A minibinder against a bacterial Imm33-like domain-containing protein

The starting design was a helical minibinder of 72 residues that lay with its second helix against the target, a bacterial Imm33-like domain-containing protein. All structures and binding changes described here were predicted by computation, not observed in experiments.

Target sequence: MCQAQRVDPALPLDGEKAGIALATLDQAPLNGLRHRPEAGTSGWYIWGGTALSEAPDIFDPLHHHHLPEYCPAALPFLALPPGWRFLIAPGQVDIWFDPALLGDGEEARLP

Starting binder sequence: NAKKEYKEKLELAKKALNSGYSKYSIQSIIRYIQYFLVRQGLMSKDKMENASTRKANKEALKEDIKILEEVL

The two are predicted to dock like this:
């Protein structure tokens, strides 16, 4: 768990899926955010770099048990509950809470 | 050397300001730039934590641009 202070872990289930922009993972920074889980997803969305478009097919569904193969750098953060975000770059390991991810009036811009 | 990194962050902020990127990607870009500014002593950590809100994206980018242009 990346932050021990008063954050209850919410470990994704192996059969749940993350949305991951596989074509971008070789770019820095590595970004992640967690929406509320729905329809077989953990709520995690993960992408690399600084140029993520709003294209509807940018994220591929990936079962969590495959993540170690494709994106091992994200593993330490995956127990962060819905509403949390991370950013990893050389010299930067950063997590923060974004309450807007939990709002019911906000349309998802990520798939 | 150091000027190259400032120029890269400036170009990134300008590109994000005029982009069709998702709002969450823009927020990550702001976080990435502002963490760099804090390390350079050009922004306080408290201000960085305040600039993470969705409603502040364009204003945060414009402030980042102003800081970077003054250094360059």
């Amino acid at each position: 768990m990346c932050q021990a202070q008063r954050v209850d872990p919410a470990l994704p289930l192996d059969g749940e899926k993350a949305g991951i922009a596989l074509a971008t993972l070789d770019q820095a920074p590595l970004n992640g955010l967690r929406h509320r889980p729905e329809a077989g997803t953990s709520g995690w969305y993960i992408w690399g770099g600084t140029a993520l478009s709003e294209a509807p097919d940018i994220f591929d569904p990936l079962h969590h048990h495959h993540l170690p193969e494709y994106c091992p750098a994200a593993l330490p953060f995956l127990a962060l509950p819905p509403g949390w975000r991370f950013l990893i770059a050389p010299g930067q390991v950063d997590i923060w809470f974004d309450p807007a991810l939990l709002g019911d009036g906000e349309e998802a811009r990520l798939p | 050397n150091a000027k190259k990194e400032y120029k890269e962050k400036l170009e990134l902020a300008k590109k994000a300001l005029n982009s069709g990127y998702s709002k969450y990607s823009i927020q990550s870009i702001i976080r990435y730039i502002q963490y760099f500014l804090v390390r350079q002593g050009l922004m306080s950590k408290d201000k960085m934590e305040n600039a993470s809100t969705r409603k502040a994206n364009k204003e945060a980018l414009k402030e980042d641009i102003k800081i970077l242009e003054e250094v360059l």

Along binder helix 2, Y24 rested against target L33, H35, R85 and L101, while Q27 and S28 hydrogen-bonded to target R85. Binder R31 formed a salt bridge with target D94 and leaned on target W96. Binder Y32 lay among target P29, T50, L87 and A89, and binder Y35 met target Q92. Below, target residues are always marked as such; all others belong to the binder.

1. With L12D and K23H engineered into the starting design, the target was predicted to find it a looser partner. D12 kept leucine's contact with target T50 and added a hydrogen bond. H23 settled against target E107, which lysine had only grazed, and Y24 reached that residue too. The added contacts did not explain the loss, and neither change could be blamed alone.

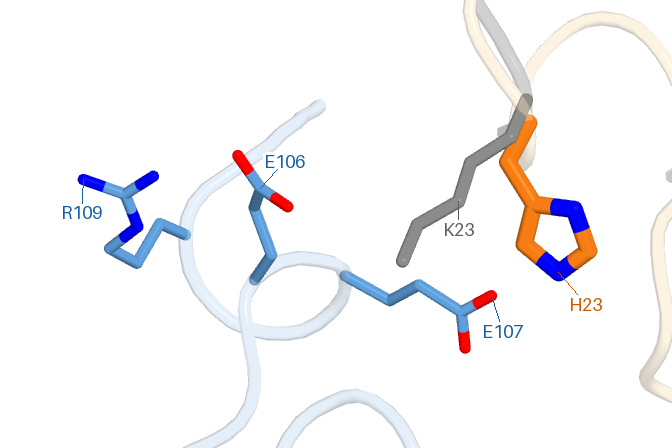
K23H near target E106, E107 and R109, with the old side chain gray, the new one orange and target residues blue. The close-ups each come from a single predicted structure, whose polar contacts are dashed; some don't hold up in repeat predictions, and the text doesn't count them.

2. The predicted effect of L12F with R54K on binding was unfavorable. F12, in helix 1, lay against target T50 as leucine had, and position 54, in helix 3, made no lasting contact either way. The ring may have fitted less comfortably, but the contacts showed no cause.

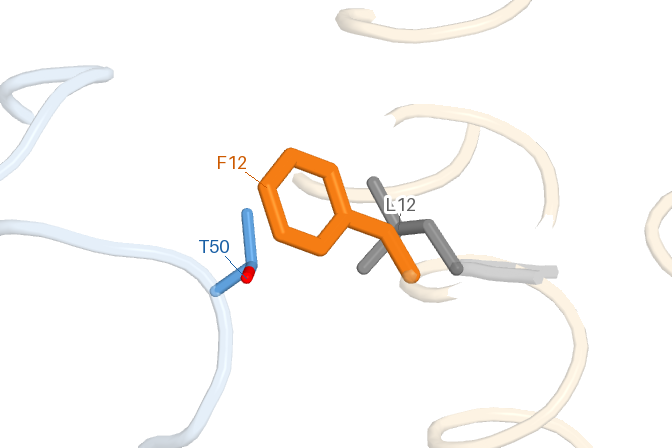
L12F beside target T50.

3. Applied to the running best, still the starting design, Y32R was predicted to disfavor binding strongly. Tyrosine had covered target P29, T50, L87 and A89, whereas the arginine variant could not be placed reliably. This largely nonpolar patch probably suited an aromatic ring better than a flexible, charged side chain.

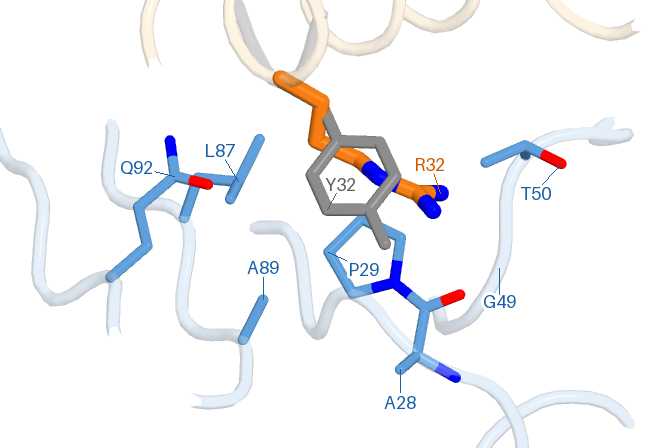
Y32R laid onto the earlier pose, near target P29, T50, L87 and A89.

4. With Y24W and R31Y, predicted binding weakened sharply. No dependable arrangement of the complex emerged. Tryptophan may have crowded the site by target L33 and H35, and tyrosine could not reproduce R31's salt bridge to target D94, but their effects were not separated.

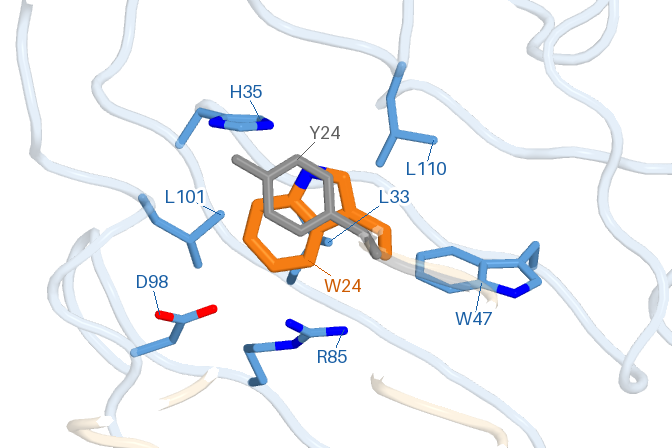
Y24W laid onto the earlier pose, near target L33, H35, R85 and L101.

5. For the K23V variant, the computed strength of binding grew. Lysine had only brushed target E107, and valine made no steady contact. Nearby, however, Q27 gained packing against target R85 and W96 and a hydrogen bond to the latter, while Y21 lost its packing with target A51, and R31 with target D94. Valine may have helped indirectly by shifting how helix 2 sat. K23V was carried forward.

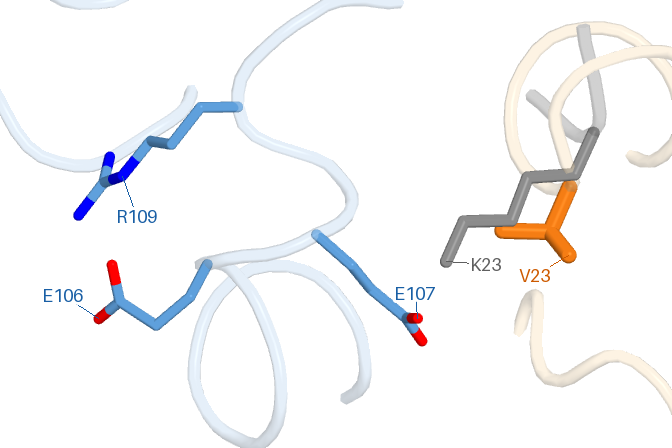
K23V near target E106, E107 and R109.

6. Predicted binding of the target after A51M deteriorated. This loop alanine had rested on target P99, but methionine found no stable partner, and Q27 lost its newly gained contacts. Although R31 regained packing with target D94, the longer side chain probably disturbed a close fit.

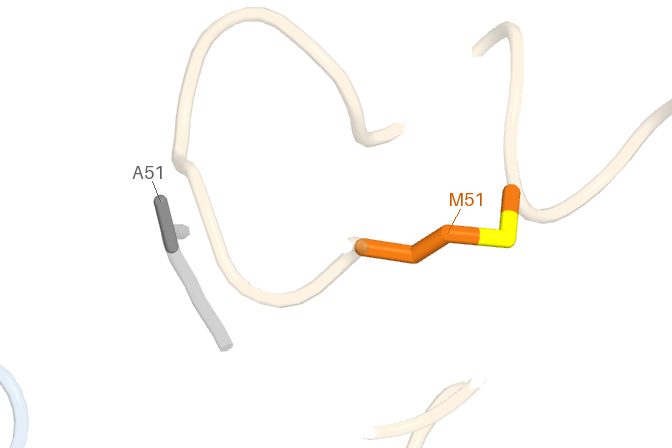
A51M, with the old binder laid onto the new pose and no target residue close enough to draw.

7. With G20N built into the running best, the target was expected to find it an essentially unchanged partner. Neither residue at this loop position engaged the target steadily. Y24 picked up a contact with target L110 to no evident benefit, and the change was not kept.

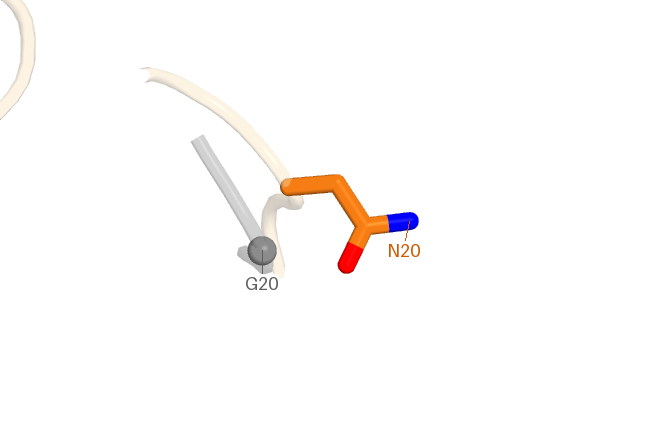
G20N, with no target residue close enough to draw.

8. The modelled effect of Y24H on binding was favorable. Histidine gave up tyrosine's contacts with target H35, L101 and A108, but kept target L33 and the backbone hydrogen bond to target R85. It also nestled against target E107 and L110 and hydrogen-bonded to their backbones, suggesting that a compact polar ring suited this site. Elsewhere, Y21 regained target A51 and Y32 reached target Q92. Y24H joined K23V in the running best.

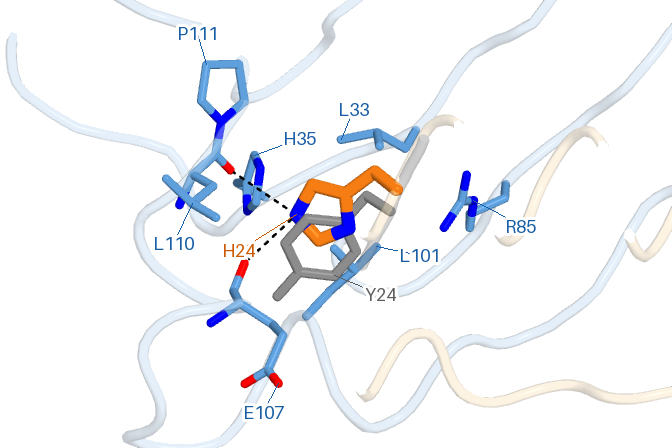
Y24H among target L33, H35, R85, L101, E107 and L110.

9. Applied to the running best, E5L and S25Y heavily disfavored predicted binding. E5, in helix 1, had made no regular target contact, while S25, in helix 2, had touched target L52. The variant's position on the target was uncertain, so no new contacts could be read.

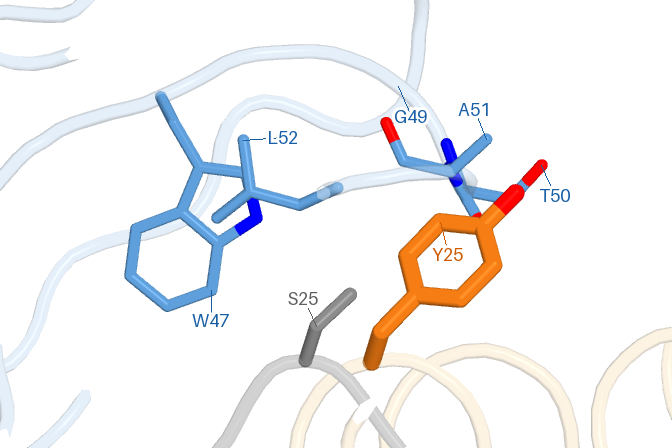
S25Y laid onto the earlier pose, near target W47, T50 and L52.

10. With S25Y alone, predicted binding weakened. Tyrosine kept the contact with target L52 and added target W47, yet its bulk apparently cost more than the extra packing returned. The loss was milder than in the previous variant, suggesting that E5L had contributed there.

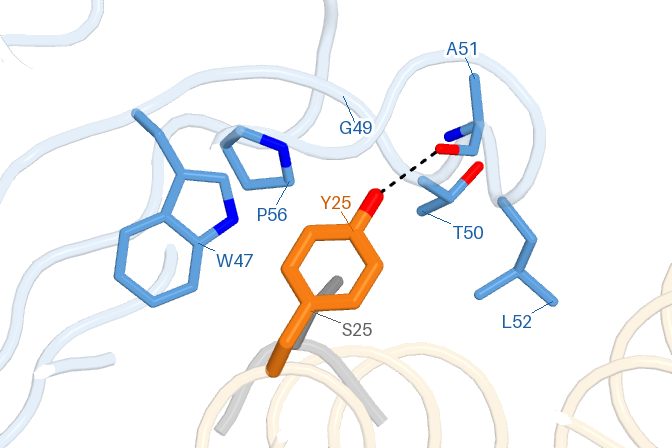
S25Y near target W47, T50, L52 and P56.

11. For the variant with Q27F and R54K, the computed strength of binding shrank greatly. Phenylalanine still lay against target R85 and W96 but could not make glutamine's hydrogen bonds to them. R54 had skimmed target E54, E106 and E107, and lysine skimmed only the last. The lost hydrogen bonds were a plausible cause, though neither change was tested alone.

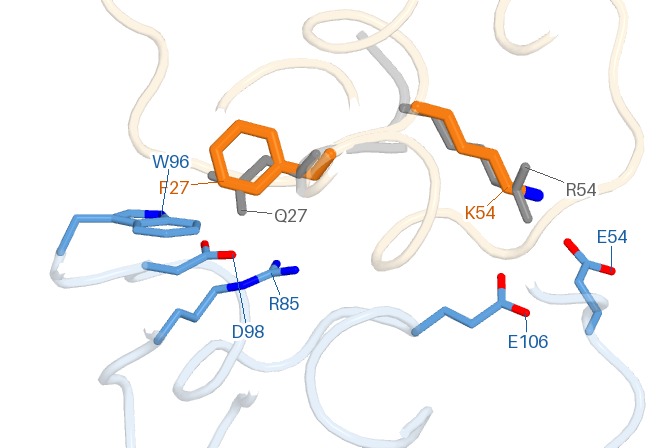
Q27F and R54K with target E54, R85, W96, D98 and E106.

12. Modelled binding after N57Q deteriorated markedly. Neither amide at this helix 3 position held a target contact, yet Q27 let go of target W96, and Y32 of target Q92. New hydrogen bonds from Q27 to target D98 and from S28 to target N31 did not compensate. The effect was presumably indirect, perhaps through the binder's own packing.

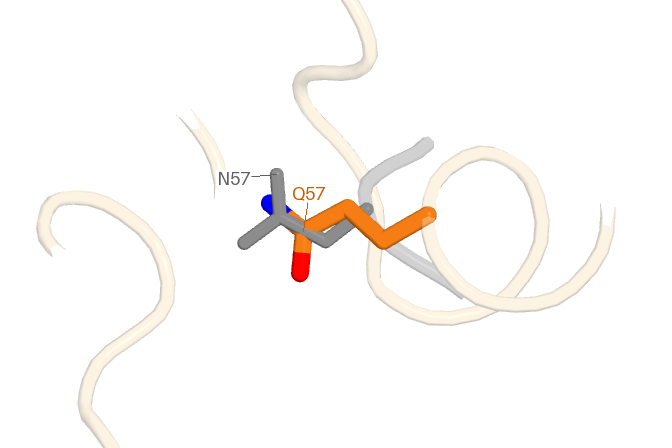
N57Q, with no target residue close enough to draw.

13. With Q27H and Y35G engineered into the binder, the target was predicted to find it a tighter partner. H27 stayed against target R85 and W96, keeping the hydrogen bond only to the latter. Glycine gave up tyrosine's packing on target Q92 and D94, and Y32 also left target Q92. In exchange, R39 and the backbone of R31 hydrogen-bonded to target Q92, and H24 gained a hydrogen bond to target R85. Removing the tyrosine may have let the helix approach more closely, but the credit belonged to the pair. Both were carried forward.

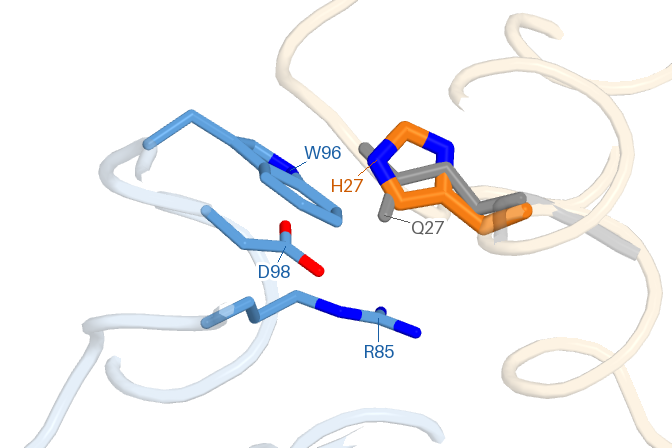
Q27H beside target R85, W96 and D98.

14. The predicted effect of Y21W with T53E on binding was strongly unfavorable. Both positions lay in loops, Y21 against target L52 and T53 at the fringe of target A100 and E107. The variant yielded no trustworthy complex. Extra bulk at 21 or repulsion between E53 and target E107 could have been responsible.

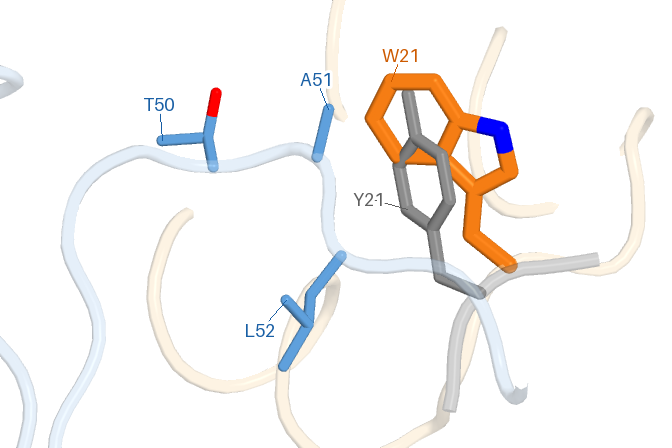
Y21W laid onto the earlier pose, near target T50, A51 and L52.

15. Applied to the running best, R31Q and R54Y were computed to disfavor binding severely. R31 had formed a salt bridge with target D94, and R54 with target E106. Neutral replacements could sustain neither, which may explain why the variant found no convincing placement, although each change's share remained unknown.

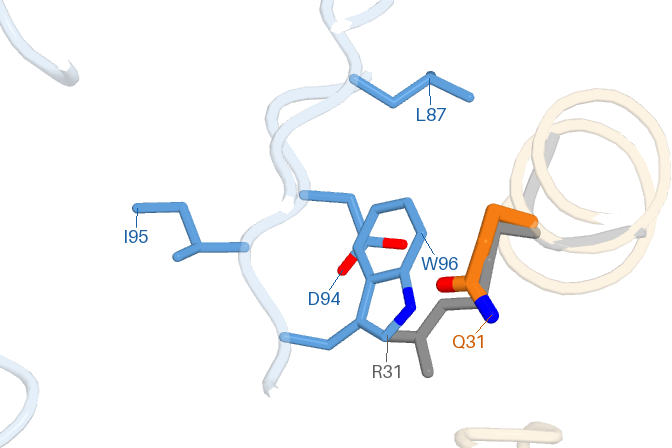
R31Q laid onto the earlier pose, near target L87, D94, I95 and W96.

16. With R39T, predicted binding weakened. Arginine had reached from helix 2 to lie on target G91 and hydrogen-bond to target Q92, whereas threonine scarcely reached the former. The recently gained hydrogen bonds of H24 and R31 also vanished, and E49 came near the like-charged target D94. Arginine's length probably helped hold the helix in position.

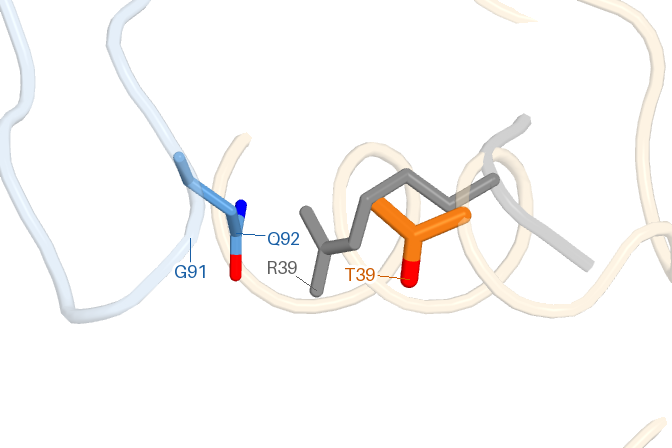
R39T beside target G91 and Q92.

The best design overall was variant 13, carrying K23V, Y24H, Q27H and Y35G. It was predicted to bind far better than the start, with a confidently modelled interface.

Final binder sequence: NAKKEYKEKLELAKKALNSGYSVHSIHSIIRYIQGFLVRQGLMSKDKMENASTRKANKEALKEDIKILEEVL

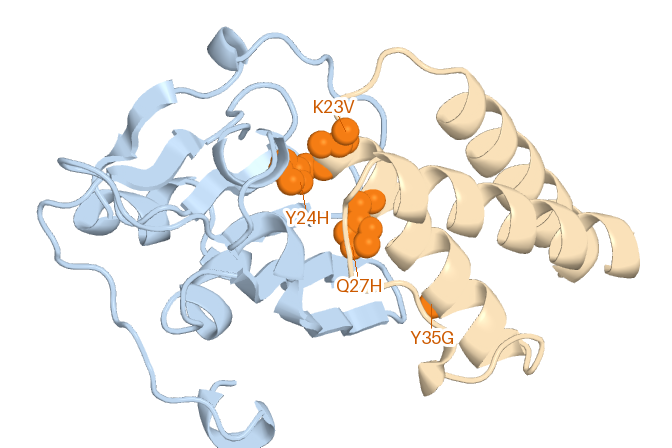
The final complex, with the target pale blue, the binder pale orange and side chains that differ from the start as orange spheres.

Against this target, the predictions favored an interface carried by helix 2. They preferred a compact polar ring at 24 for the backbone of target E107 and L110, a hydrogen-bonding side chain at 27 for target W96, and an aromatic ring at 32 for the patch around target P29 and L87. Arginine suited 39, reaching target Q92, and probably 31 and 54, facing target D94 and E106. Valine was preferred to lysine at 23, while glycine at 35 was tested only alongside H27. Further hydrogen bonds ran from S28 to target R85, and from loop residues N50 and S52 to target W96 and D98.

The predictions argued against bulk at 25 or 51, arginine at 32, threonine at 39 and glutamine at 57. Less directly, paired changes warned against giving up hydrogen bonding at 27 or the salt bridges to the target's acidic residues.